Scientist: The target is chorismate mutase from Alphaproteobacteria.

Target sequence: MVVKCLNLGEVRDNIDRLDRQIVPLLAERAGYVRQAAGFKQTKAAVVDQARIEAIVLKVRHMAMEESCDPDVIERIYRSMIDAFIIFESKEWMHIHDAKE

Starting minibinder: QSEPERIRERIEIFPEFLRANPNPPNDTLVDVLEYAYGRAREKAPKYGRAIAPSMAFLRDYARAHLSEADARRVLGE

A model of the two together, with the target as the first chain:
């Protein structure tokens, strides 16, 4: 729930508090993305476009439920997924010894 | 004065997606339908009239496109 702030300092304090919650969640997500690389038979399977579109559809709906602009949330999630694709690709190559 | 309409519009994004993207891969379809139908069921006690057409579409879509086991999972049966 968003509280009314009295000044910019309070706004920044609340944003900093939220960032301390978001980063650990992203780190946990990265752990599962690493595991996903182990289940994929090819490097090309790392990019699963149908899965990406399903995630985006769900997070847009969650944004609407929170009265948050779903376009903002979609842009964030697509950038995050792009970053995780790069990360997962590197993990996939490590797991498969890159000689493949 | 359209809270029921706002709820309907939020749920309708899933039927609209399915109409625009027929025959997604099965695991994607199960994922989307399970989420969408579950959220609609949560809203049904208060907004059932507003979302009934969307819920009917999602149910019919699941039964037409999924195995019987997957459809039961999606529909909570």
């Amino acid at each position: 729930m968003v509280v009314k702030c009295l000044n910019l300092g309070e706004v920044r304090d609340n944003i900093d508090r939220l960032d301390r919650q978001i980063v650990p969640l992203l780190a946990e997500r990265a752990g599962y993305v690493r595991q996903a690389a182990g289940f994929k038979q090819t490097k090309a399977a790392v990019v699963d476009q149908a899965r990406i579109e399903a995630i985006v559809l769900k997070v847009r709906h969650m944004a609407m439920e929170e009265s948050c602009d779903p376009d903002v949330i979609e842009r964030i999630y697509r950038s995050m997924i792009d970053a995780f694709i790069i990360f997962e690709s590197k993990e996939w190559m490590h797991i498969h010894d890159a000689k493949e | 004065q359209s809270e029921p309409e706002r709820i309907r519009e939020r749920i309708e994004i899933f039927p609209e997606f399915l109409r625009a993207n027929p025959n997604p891969p099965n695991d994607t379809l199960v994922d989307v339908l399970e989420y969408a139908y579950g959220r609609a069921r949560e809203k049904a006690p208060k907004y059932g009239r507003a979302i009934a057409p969307s819920m009917a579409f999602l149910r019919d879509y699941a039964r037409a496109h999924l195995s019987e086991a997957d459809a039961r999972r999606v529909l909570g049966e």

Colleague: Structures and binding changes alike are computed, not measured, reflecting how a prediction model judges each variant's interface.

Scientist: What happens with Tyr35Glu and Lys43His in the binder's second helix?

Colleague: Predicted affinity is far lower. Tyr35 rests against the target's Lys58, His61 and Met62 and hydrogen-bonds to that histidine, while Lys43 forms a salt bridge with target Glu65. The variant cannot be placed reliably. Losing the broad aromatic ring may matter, but the swaps are not separated.

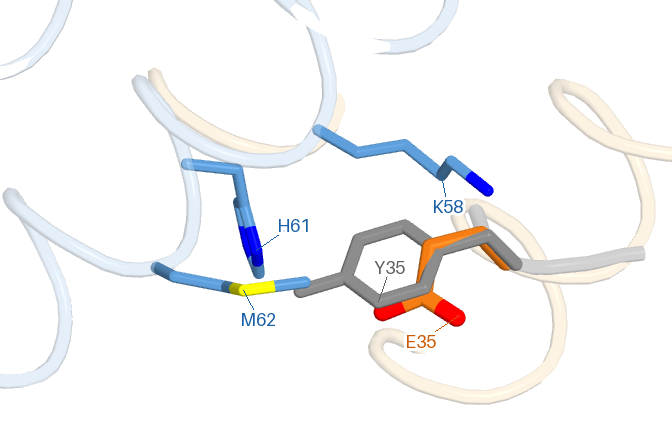
Tyr35Glu overlaid on the earlier pose, with the old side chain gray, the new one orange, and target Lys58, His61 and Met62 blue. These views use one predicted model apiece and draw its polar contacts as dashes; the text goes by what most predictions agree on, which may be fewer bonds.

Scientist: How about Phe14Asn with Arg39Lys?

Colleague: That pair is predicted to be severely damaging. Phe14, in the first helix, covers the target's Leu57 and His61. Arg39, in the second, lies against target His61 and pairs with Glu65. With both replaced, the binding arrangement is uncertain.

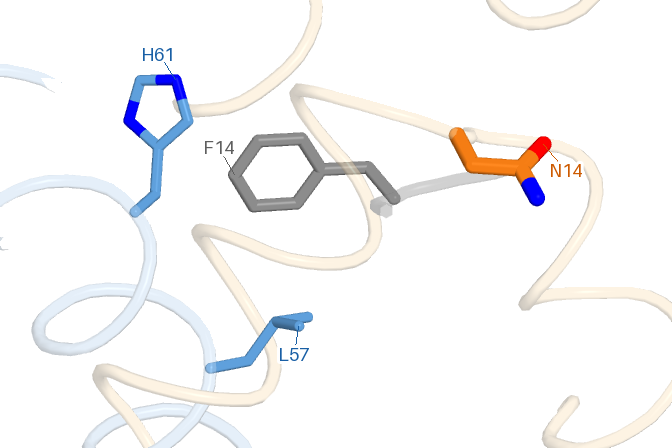
Phe14Asn overlaid on the earlier pose, beside target Leu57 and His61.

Scientist: And Arg39Lys alone?

Colleague: Predicted affinity is again far lower, with no dependable placement. Lysine keeps the positive charge, so charge alone seems insufficient. Arginine's longer reach and flat guanidinium group may let it meet the target's His61 and Glu65 together.

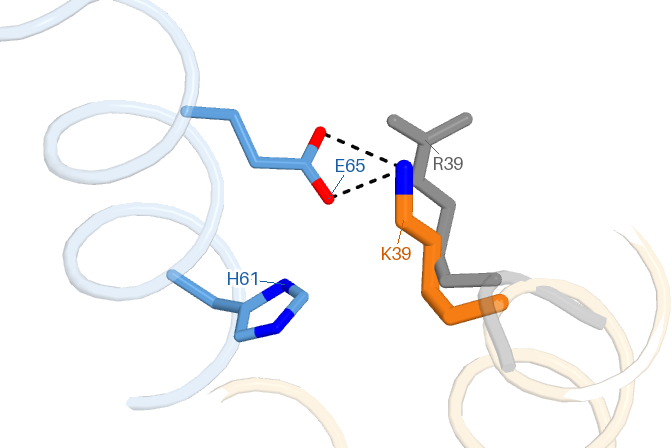
Arg39Lys with target His61 and Glu65.

Scientist: What do Arg10Gln and Ile11Phe do in the first helix?

Colleague: They are predicted to be advantageous, and this becomes the working design. Gln10 keeps arginine's packing and hydrogen bond to the backbone of target Met64, and adds contact with Glu65. Phe11 settles against target His61, which isoleucine only grazes. Either swap could supply the gain, which comes despite binder Lys43 losing its salt bridge to target Glu65.

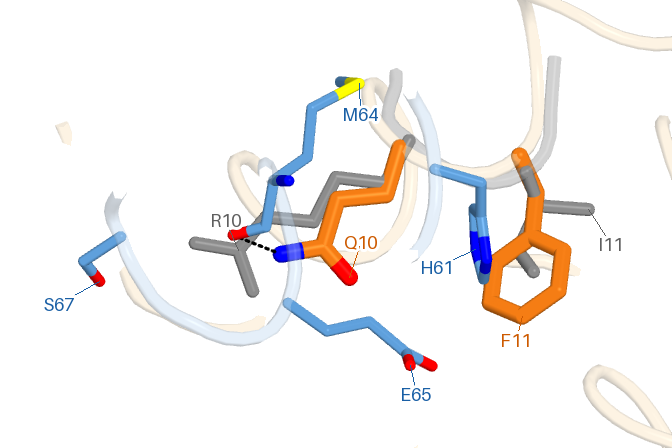
Arg10Gln and Ile11Phe with target His61, Met64, Glu65 and Ser67.

Scientist: From there, what about Phe14Leu and Tyr35His?

Colleague: Predicted affinity drops sharply. Both original rings touch target His61, with Phe14 also reaching the target's Leu57, and Tyr35 its Lys58 and Met62. The smaller replacements may fill that space poorly, though the modelled complex is too uncertain to show their contacts.

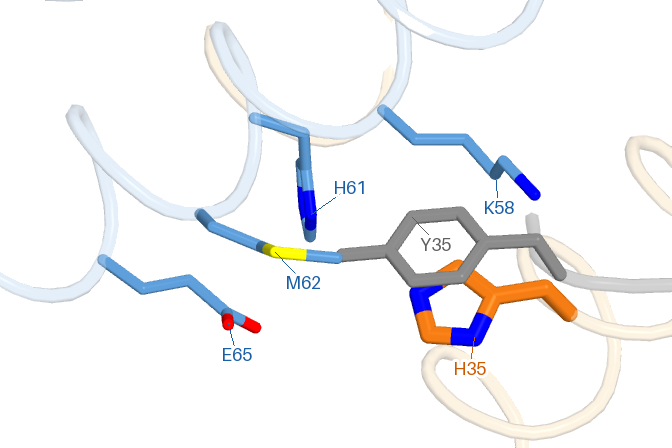
Tyr35His overlaid on the earlier pose, with target Lys58, His61, Met62 and Glu65.

Scientist: How does Phe11Thr with Lys43Arg fare?

Colleague: It is predicted to be very damaging. Thr11 has no lasting contact where phenylalanine meets target His61, and binder Arg39 also comes away from that histidine. Arg43 makes a salt bridge to target Glu65, which Lys43 hardly reaches. I infer that this bridge cannot make up for the lost packing.

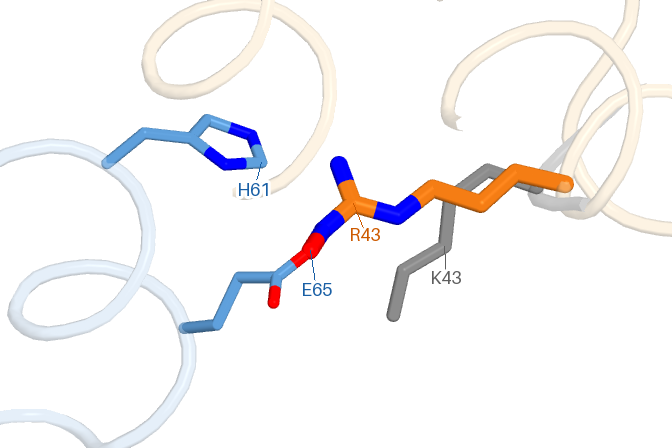
Lys43Arg with target His61 and Glu65.

Scientist: What about Arg6Glu and Ile13Thr, both in the first helix?

Colleague: The variant has much lower predicted affinity, and its position on the target is unresolved. Arg6 has no consistent target contact, whereas Ile13 sits among the target's Leu57, His61 and Met64. A smaller, polar threonine on that largely nonpolar patch is the likelier cause, although the charge reversal could contribute.

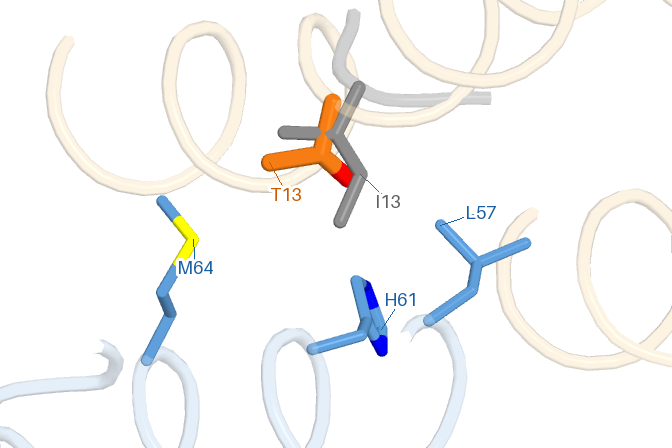
Ile13Thr with target Leu57, His61 and Met64.

Scientist: And Thr28Ile, early in the second helix?

Colleague: Predicted affinity is higher, so Ile28 joins the working design. Threonine touches target Ala50; isoleucine keeps that contact and extends to Arg51. Trading a hydroxyl for more hydrocarbon plausibly suits the alanine's methyl group and the nonpolar stretch of the arginine.

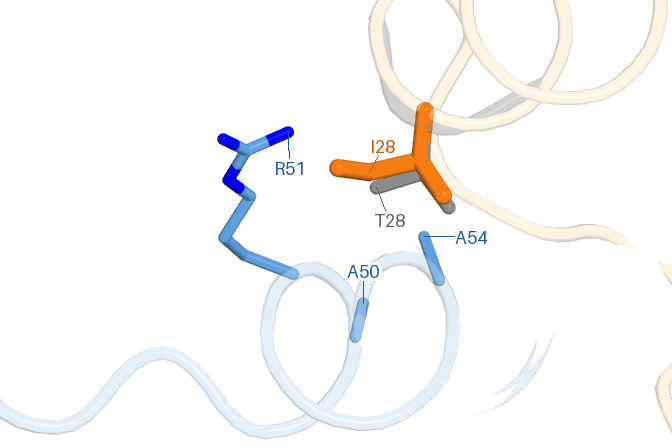
Thr28Ile with target Ala50, Arg51 and Ala54.

Scientist: What follows from Gln10Arg together with Ile28Asp?

Colleague: Heavy damage is predicted. The swaps replace the glutamine against the target's Met64 and Glu65 and put a charge where isoleucine meets its Ala50 and Arg51. No trustworthy arrangement emerges, so the new contacts are unknown and neither swap can be singled out.

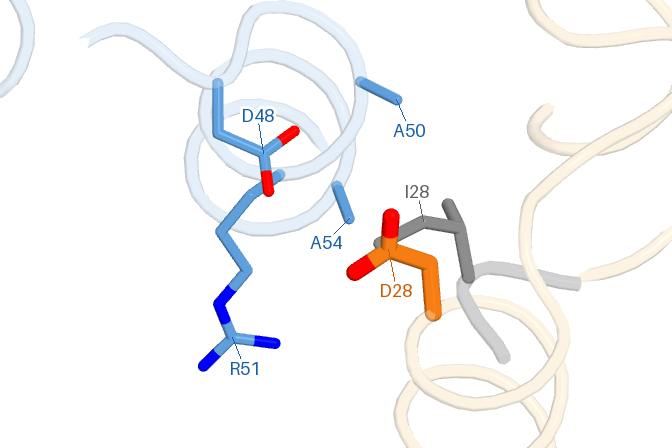
Ile28Asp with target Asp48, Ala50, Arg51 and Ala54.

Scientist: How about Ile28Thr with Arg39Glu?

Colleague: Predicted affinity is far lower. Thr28 keeps target Ala50 but gives up Arg51. Glu39 still leans on target His61, but now puts a negative charge near Glu65 in place of a salt bridge. Repulsion probably compounds the lost packing, even though binder Lys43 regains its bridge to that glutamate.

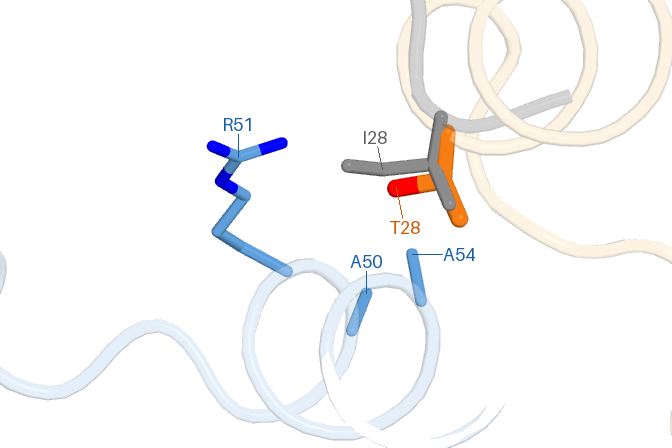
Ile28Thr with target Ala50, Arg51 and Ala54.

Scientist: What does Ile28Met do?

Colleague: It lowers predicted affinity. Methionine retains target Ala50 but touches Glu53 instead of Arg51, while binder Asp31 gains contact with target Ala54. Both side chains are hydrophobic, so isoleucine's compact, branched shape may fit better than a long, flexible one.

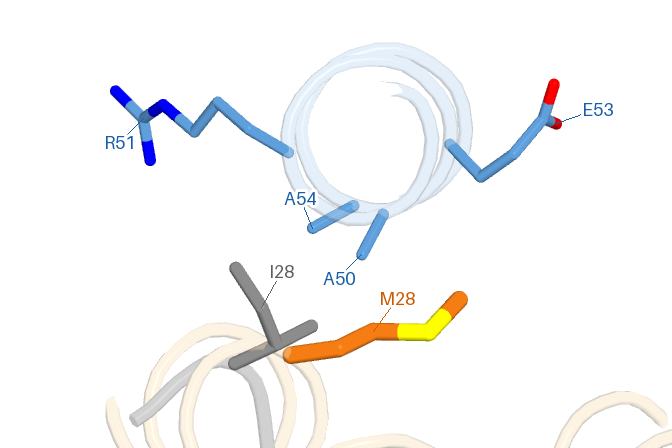
Ile28Met with target Ala50, Arg51, Glu53 and Ala54.

Scientist: And Arg39Pro?

Colleague: This swap is predicted to be damaging. Proline maintains neither of arginine's contacts with the target's His61 and Glu65. Binder Phe11 also loses target His61, and binder Val32 loses target Ala54, perhaps because proline disturbs the helix. The contacts don't explain why lysine costs more, though that comparison starts from a different design.

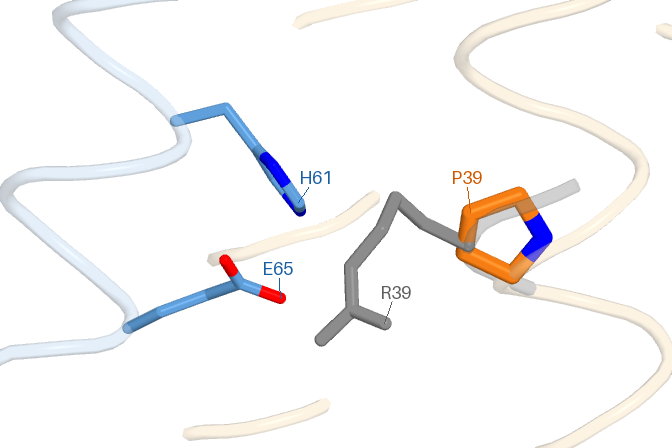
Arg39Pro with target His61 and Glu65.

Scientist: What happens with Gln10Trp?

Colleague: Predicted affinity is lower. Like glutamine, tryptophan hydrogen-bonds to the backbone of target Met64 and lies against Met64 and Glu65. The contacts therefore leave the decline unexplained.

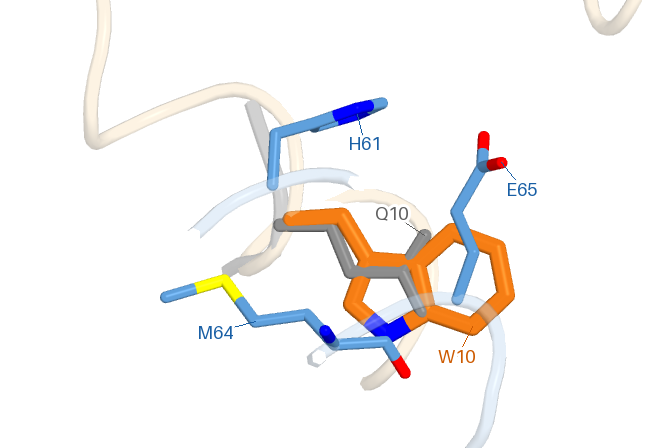
Gln10Trp with target His61, Met64 and Glu65.

Scientist: How does Ile28Asp fare alongside Pro53Glu?

Colleague: The pair is predicted to be tolerated, with about the same affinity, and the working design stays unchanged. Asp28 keeps target Ala50, loses Arg51 and approaches the like-charged Asp48, while binder Asp31 gains packing against target Lys58. Binder position 53 has no persistent target contact with either residue. The contacts don't account well for this tie, but it cautions against blaming aspartate alone for the earlier loss with Gln10Arg.

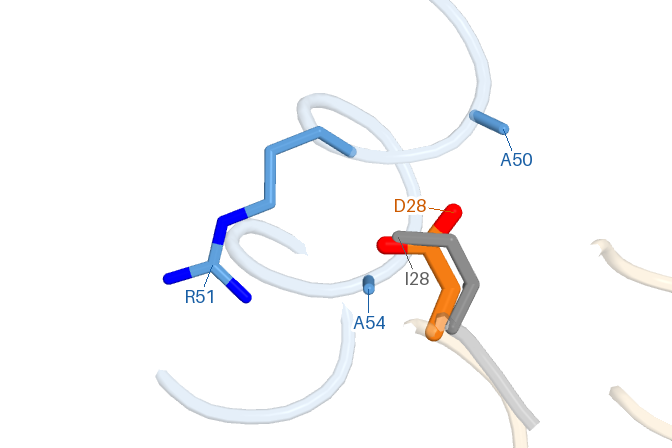
Ile28Asp with target Ala50, Arg51 and Ala54.

Scientist: What about Pro24Leu, in the loop between the helices?

Colleague: It is predicted to be advantageous and is carried into the working design. Proline makes no sustained target contact, and leucine only brushes target Ala50. So light a touch hardly explains the gain; removing proline's backbone constraint might help the loop settle.

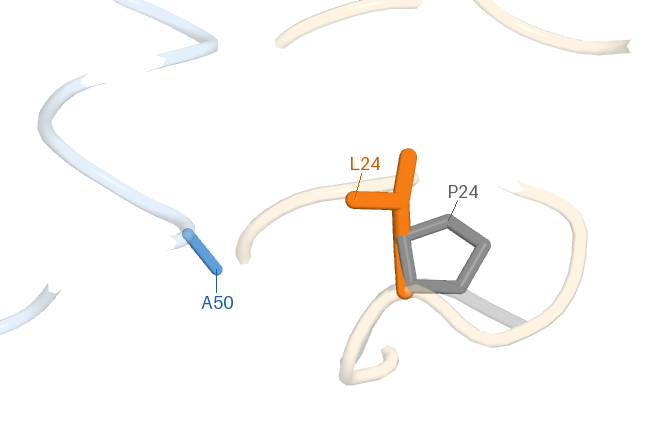
Pro24Leu with target Ala50.

Scientist: And Phe14Asn by itself?

Colleague: Predicted affinity falls steeply, and the binder has no reliable placement. A small polar amide presumably cannot replace the ring covering the target's Leu57 and His61. Here the loss belongs to position 14 alone.

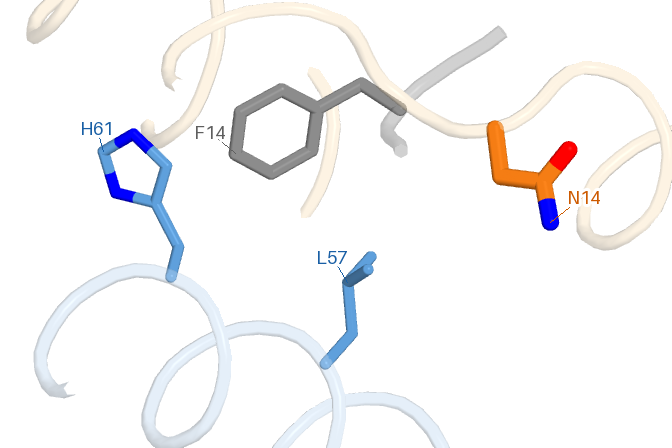
Phe14Asn overlaid on the earlier pose, with target Leu57 and His61.

Scientist: Which design comes out best overall?

Colleague: The one carrying Arg10Gln, Ile11Phe, Pro24Leu and Thr28Ile. Its predicted affinity is far higher than the starting design's, and its interface is modelled with confidence.

Final sequence: QSEPERIREQFEIFPEFLRANPNLPNDILVDVLEYAYGRAREKAPKYGRAIAPSMAFLRDYARAHLSEADARRVLGE

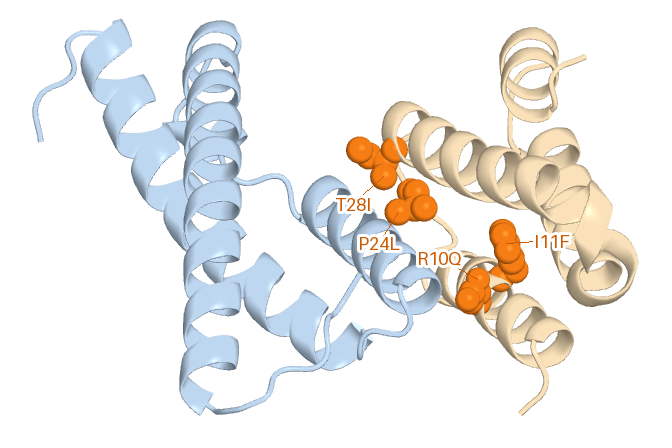
The final complex, with the target pale blue, the binder pale orange, and side chains that differ from the start as orange spheres.

Scientist: So what does this target want from a binder?

Colleague: The predictions favor aromatic and hydrophobic cover around the target's Leu57, His61 and Met64, supplied by binder Phe11, Ile13, Phe14, Phe17, Val32 and Tyr35. They favor complementary charges beside it, with binder Asp31 facing target Lys58 and, specifically, arginine at binder position 39 facing target Glu65.

At one end, binder Gln10 hydrogen-bonds to the target's backbone and is preferred over tryptophan. At the other, binder Pro25 and Ile28 cover target Ala50, with isoleucine favored over threonine or methionine, and leucine over proline at nearby binder position 24.

The predictions argue against shrinking the central nonpolar side chains or making them polar, most clearly at binder position 14. They also disfavor replacing binder Arg39, or relying on a salt bridge from position 43 to offset lost packing around target His61.